Side-chain choices in a minibinder against a Pseudomonas DUF2190 protein

This site on the DUF2190 domain-containing protein from Pseudomonas offers few large side chains to hold. Much of it is loop, rich in glycine and alanine, with valine and leucine lying close to charged residues. A binder has to cover small nonpolar patches and exposed backbone while accommodating those charges. None of these binders has been made or assayed, so all structures and outcomes are computed predictions.

Target sequence: MAKNFVSSGETQDFVAPAGGAVAGVPVAINDLVLIPLSGGLEGDKLVGHIRGEWRVKADGALKKGQKVSVKAGVLVAPATADSVPFGKLTSDMVSNVATALLIP

Starting minibinder, 79 residues: SSDPERQAARFLARYGAAYAATMIDWLRGKRSAEQARAFLKVFRRYLRRNPASPAERRRNARNVRELRRLVRELERAEQ

The two are predicted to dock like this:
Amino acid sequence: MAKNFVSSGETQDFVAPAGGAVAGVPVAINDLVLIPLSGGLEGDKLVGHIRGEWRVKADGALKKGQKVSVKAGVLVAPATADSVPFGKLTSDMVSNVATALLIP
Amino acid sequence: SSDPERQAARFLARYGAAYAATMIDWLRGKRSAEQARAFLKVFRRYLRRNPASPAERRRNARNVRELRRLVRELERAEQ
């Protein structure tokens, strides 16, 4: 094993930001978006996925294949203020939910 | 170290009352009466300020009862 190996990069340790984190609800640490495996209070040490396809709440007129950002756990249009790039939708919206590919 | 009441307020501001049952489960795992008391206090304040539908009020009442039970349980364990 190379001595500089850290991890596969499929998951990352993180500290729950202000407001905490809920399992399955996207959170951002700066530009890094994670899907927490488990949730916790602000300051808790947690683990999250940084890749994959996820079913997430969505707001706006978003369509399959579109670039999307995330704000407060909700997928939004890329130009939305205070949002962070998430990836791309893999479905159209149904009842304010869509699937999306998380792209680091 | 951190202010548990502020943590609770930030959680409720971000996620609302809908995730209160999930938070109660986490507080049970934390085994901290201080954190549970803080969440109870802040959650009751939040509910007073944020009126809810009849169904939501029933859910919220159940969660308040469960959280009170948790606080008592943890206080006994810490004696």

In the starting model, binder Phe11, Tyr15, Tyr19 and Trp26 gather around target Val22, and binder Met23 lies against target Leu41. Binder Gln7 and Arg10 engage target Glu42, while binder Lys30 forms a salt bridge with target Asp44. Each variant is compared with the best design so far, which I call the template.

The predicted consequence of Trp26Ile for complex formation is a large gain. On helix 2, tryptophan contacts target Val22, Gly39 and Gly40; isoleucine keeps the glycines and trades Val22 for Leu41. Binder Phe11 picks up target Gly19 and binder Thr22 meets target Val22, although binder Gln7, Arg10 and Arg14 each give up some contact. A compact side chain probably seats the helix better against this glycine stretch. The variant becomes the template.

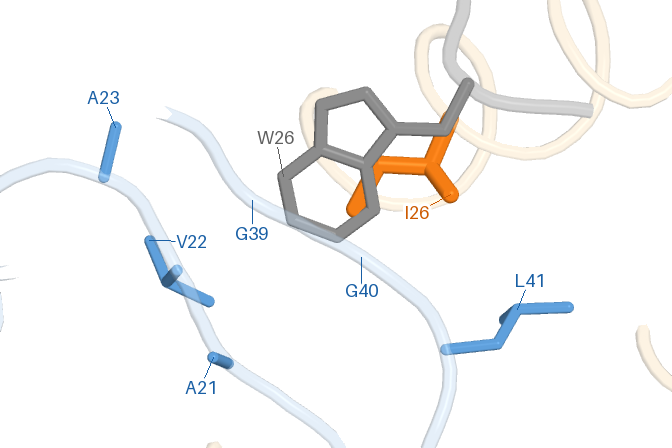
Trp26Ile, with the old side chain gray, the new one orange and target residues, including Val22, Gly39, Gly40 and Leu41, blue. Dashes in these pictures mark polar contacts in a single prediction; the discussion ignores those that don't recur across predictions.

Model output for Phe11Pro shows severely impaired binding. Phenylalanine on helix 1 covers target Gly19 and Val22, whereas the proline variant cannot be placed reliably. Proline removes both the aromatic ring and a backbone hydrogen-bond donor, so it may damage the helix as well as the contact. Phe11 stays.

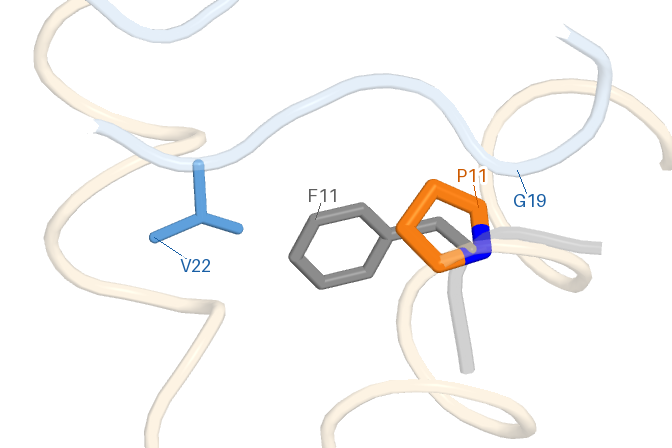
Phe11Pro with target Gly19 and Val22.

Where Gln7Met is made, predicted affinity falls steeply. Glutamine on helix 1 rests against target Glu42, and with methionine no dependable binding arrangement emerges. A nonpolar side chain may be a poor neighbour for that carboxylate, though there are no new contacts to check this against. The template keeps Gln7.

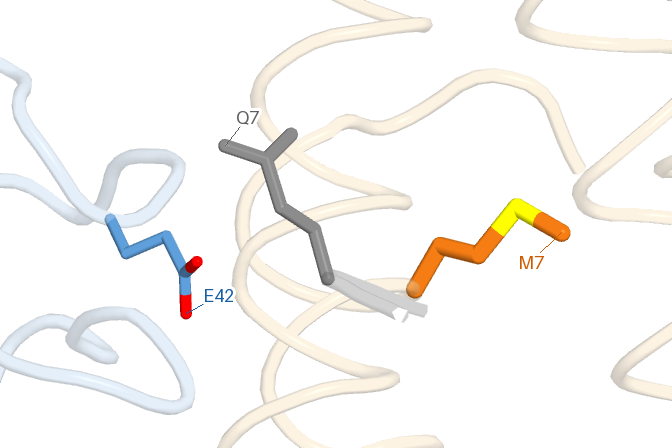
Gln7Met laid onto the earlier design's pose, with target Glu42.

Tyr19His makes essentially no difference to modelled complex formation. Tyrosine, in the loop between helices 1 and 2, touches target Val22 and Val25, while histidine reaches only Val22. Binder Tyr15 gains packing against target Gly20 and Ala21 as binder Phe11 loses target Gly19, so the changes may cancel. The template is unchanged.

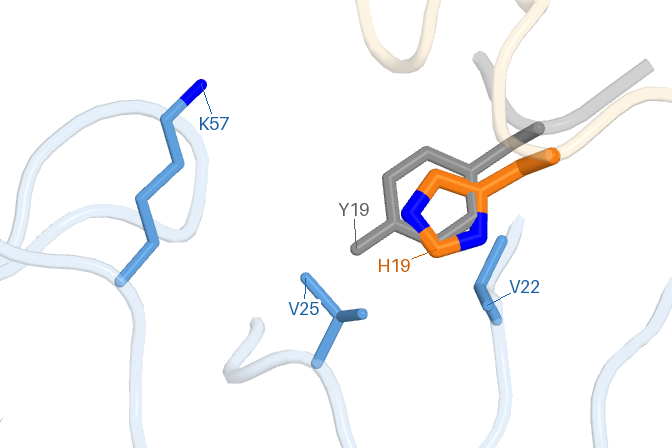
Tyr19His with target Val22, Val25 and Lys57.

For Tyr15Met, the model gives much weaker binding. This helix 1 tyrosine hydrogen-bonds to the backbone of target Gly20 and lies across Val22 and Val25. Methionine retains only the Val25 contact. Tyrosine seems to suit the loop because it supplies both a ring for the valines and a hydroxyl for exposed backbone, and it is retained.

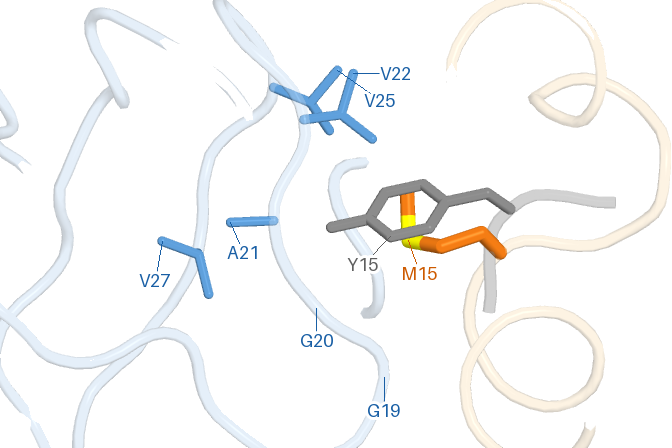
Tyr15Met with nearby target residues, including Gly20, Val22 and Val25.

With Thr22Ala/Ala38Gly/Arg49Asn, expected affinity drops sharply. Thr22 on helix 2 touches target Val22, while binder Ala38 and Arg49 on helix 3 make no lasting target contact. The variant has no trustworthy docked structure. Glycine and asparagine favor helices less than the residues they replace and might loosen the fold, but this variant alone cannot assign blame. The set is not carried forward.

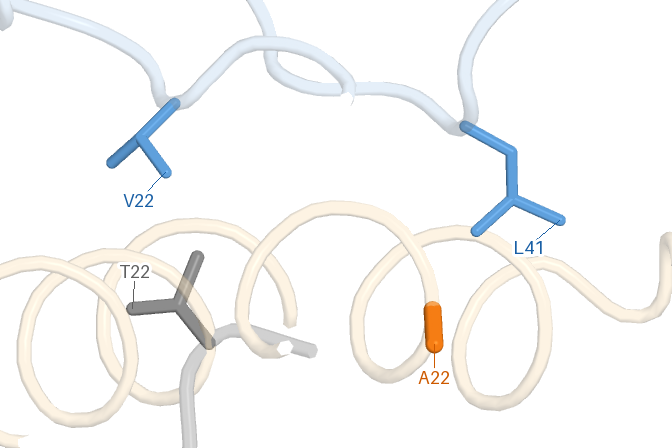
Thr22Ala with target Val22 and Leu41, the variant laid onto the earlier design's pose.

Ile26Phe brings a large computed loss in complex formation. Both side chains contact target Gly39, Gly40 and Leu41, although binder Phe11 loses target Gly19 in the variant. The contacts explain little of so large an effect. Since tryptophan also fares much worse than isoleucine, I infer that an aromatic ring is too bulky or the wrong shape here. Ile26 stays.

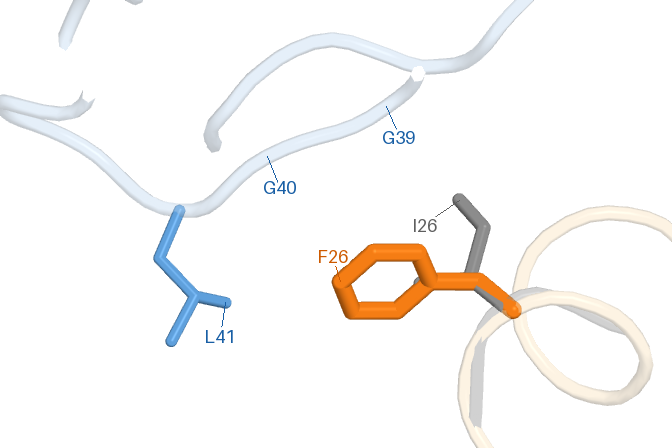
Ile26Phe with target Gly39, Gly40 and Leu41, the old binder laid onto the new pose.

Model output for Thr22Ala alone shows improved binding. Threonine sits against target Val22, which alanine only grazes, so added contact is not the explanation. Alanine may help by favoring the helix or by removing a hydroxyl from beside a nonpolar group. This becomes the template, and it suggests that the earlier triple variant suffers from one or both helix 3 substitutions, or from the combination.

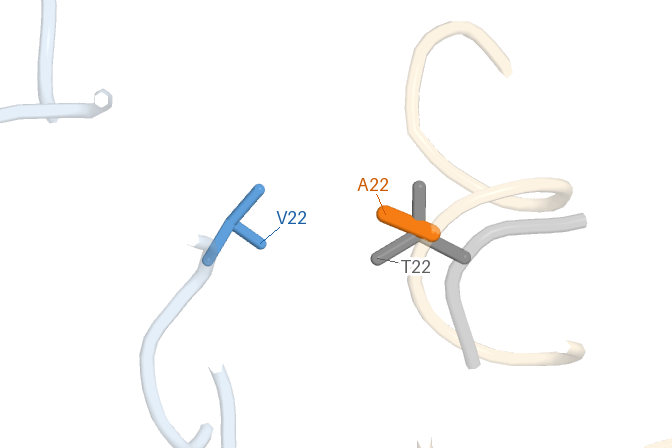
Thr22Ala with target Val22.

Where Tyr19Gly is made, predicted affinity is preserved. The ring's contacts with target Val22 and Val25 disappear, and glycine supplies no persistent replacement. Together with the histidine result, this suggests that the side chain contributes little overall despite lying in the interface. The template keeps Tyr19.

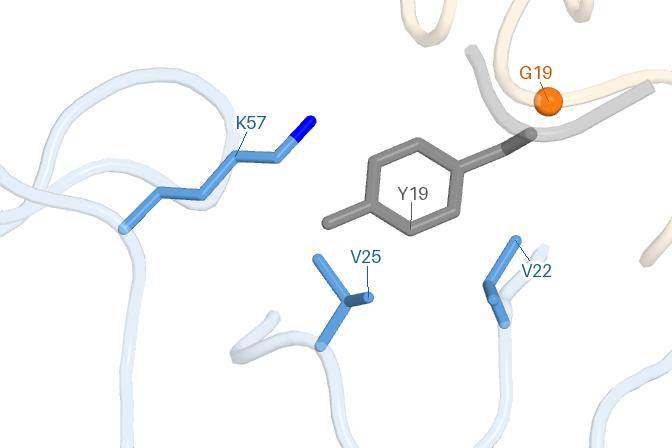
Tyr19Gly with target Val22, Val25 and Lys57.

Gln7His has no appreciable consequence for predicted complex formation. Histidine rests against target Glu42 as glutamine does, and adds a hydrogen bond to it. Set beside methionine, this points to a preference for a polar side chain, although the extra bond brings no evident benefit. Gln7 remains.

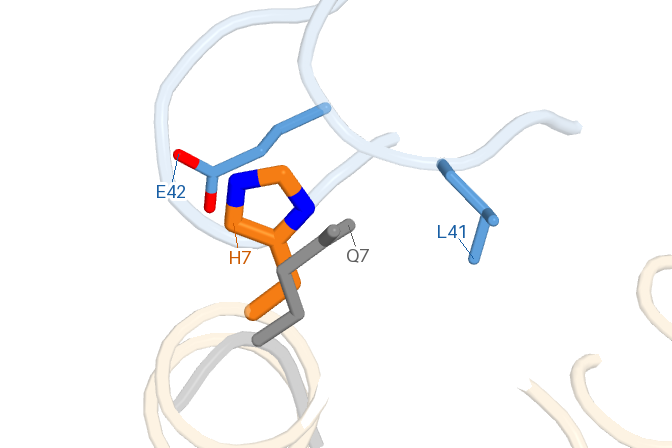
Gln7His with target Leu41 and Glu42.

The model reports essentially unaltered binding for Ser32Asp. The position lies in the loop after helix 2, where neither residue keeps any contact with the target. The added charge presumably faces solvent, and the substitution is not adopted.

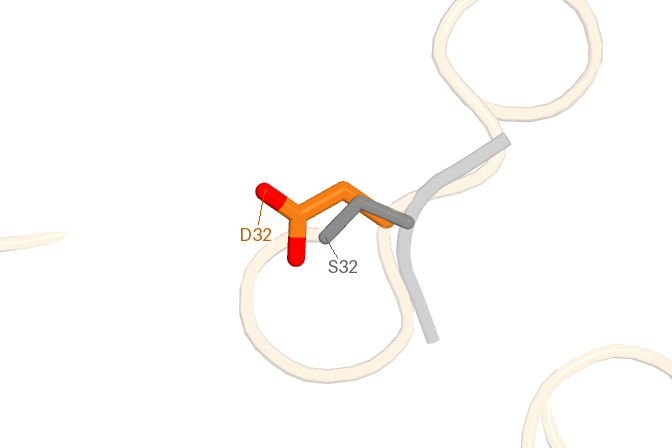
Ser32Asp, with no target residue close enough to be drawn.

With Lys30Tyr, computed affinity falls a long way. Lysine on helix 2 lays its chain against target Leu41 and forms a salt bridge with Asp44. Tyrosine keeps the Leu41 contact but offers Asp44 a hydrogen bond from a neutral group. The lost charge pairing is the likely cause, though ring bulk could contribute. Lys30 stays.

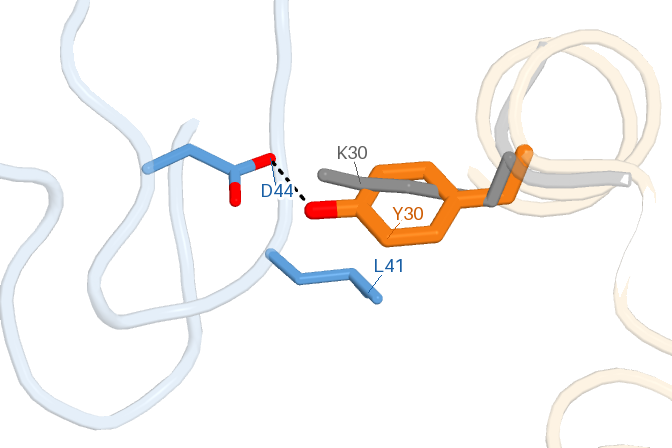
Lys30Tyr with target Leu41 and Asp44.

Phe11Ile leaves modelled complex formation about the same. In this template phenylalanine contacts target Val22, whereas isoleucine contacts Gly19. Binder Arg14 also gains target Gly19, perhaps offsetting the lost contacts of binder Gln7 with target Glu42 and binder Met23 with target Leu41. The template keeps phenylalanine.

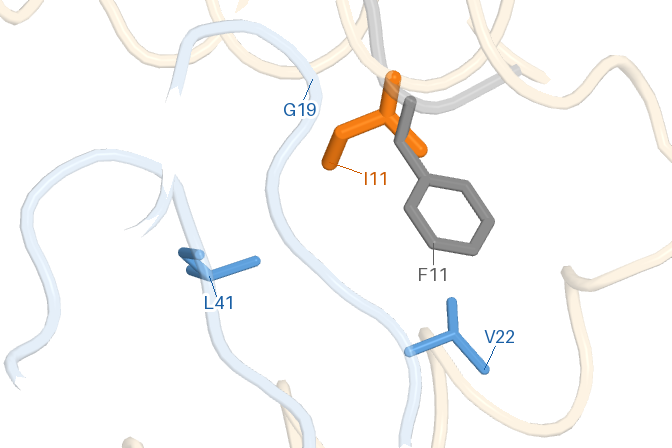
Phe11Ile with target Gly19, Val22 and Leu41.

Model output for Lys30Arg shows binding much as before. Arginine reproduces both the packing against target Leu41 and the salt bridge with Asp44. That supports the idea that this position needs a positive charge on a long, flexible chain. With no advantage to switching, lysine is retained.

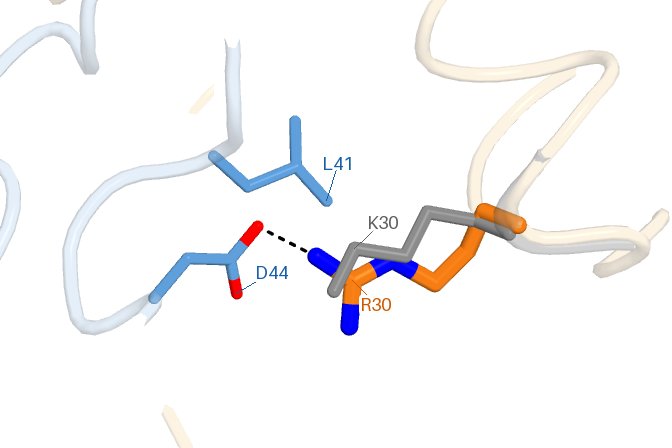
Lys30Arg with target Leu41 and Asp44.

Where Asp3Glu/Arg14Val/Ala18Glu is made, predicted affinity climbs. In the binder loop, Ala18 only brushes target Lys57, whereas Glu18 lies against it and forms a salt bridge. On helix 1, Arg14 skims target Ala18, Val27 and Ala72, and Val14 is similarly marginal beside target Ala18, Gly19 and Ala72. Binder Asp3 has no stable target contact, while Glu3 puts its negative charge near target Glu42, a possible cost. The new salt bridge is a plausible source of the gain, but no variant isolates it. All three substitutions enter the template.

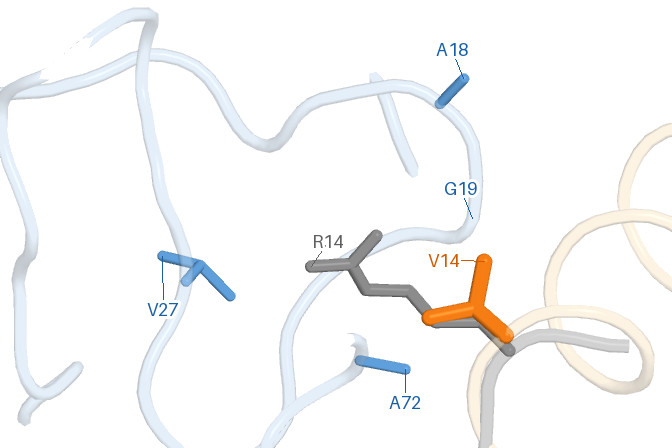
Arg14Val with target Ala18, Gly19, Val27 and Ala72.

The predicted consequence of Phe11Leu is a large loss in complex formation. Phenylalanine here covers target Gly19 and Val22, while leucine makes only glancing contact with Gly19, Gly20 and Leu41. Binder Gln7 and Met23 also lose target Glu42 and Leu41, respectively. The tolerated isoleucine variant shares those two losses, so the difference may be that leucine gets no firm hold of its own. The templates differ too, and Arg14 is no longer there to compensate. Phe11 stays.

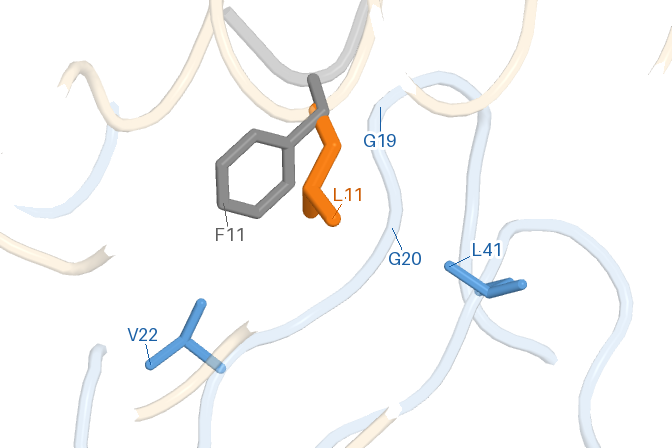
Phe11Leu with target Gly19, Gly20, Val22 and Leu41.

The best design overall carries Asp3Glu/Arg14Val/Ala18Glu/Thr22Ala/Trp26Ile. It is predicted to bind far better than the start, and its interface is modelled with confidence.

Its sequence: SSEPERQAARFLAVYGAEYAAAMIDILRGKRSAEQARAFLKVFRRYLRRNPASPAERRRNARNVRELRRLVRELERAEQ

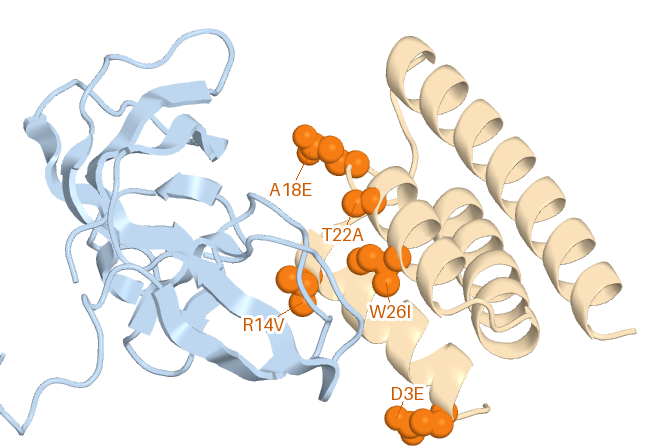
The whole final complex, with the target pale blue, the binder pale orange and side chains that differ from the start as orange spheres.

The predictions favor a binder that fits closely over the two glycine-containing loops. Against target Gly19 to Val22, they favor binder Tyr15, with its ring and backbone hydrogen bond, and Phe11, for which isoleucine is an equal in the one template where it is tried. Against target Gly39 to Leu41, they favor compact, aliphatic isoleucine at binder position 26. Alanine is preferred to threonine at binder position 22, while position 19 tolerates even the loss of its side chain.

Around that core, the models favor polar glutamine or histidine at binder position 7 beside target Glu42, and lysine or arginine at binder position 30 for target Asp44. Binder Glu18 opposite target Lys57 looks useful, though it is supported only as part of a group. The choices they disfavor in the binder are aromatic rings at 26, methionine at 7 or 15, proline or leucine at 11, tyrosine in place of the charge at 30 and, more tentatively, helix-weakening substitutions in helix 3.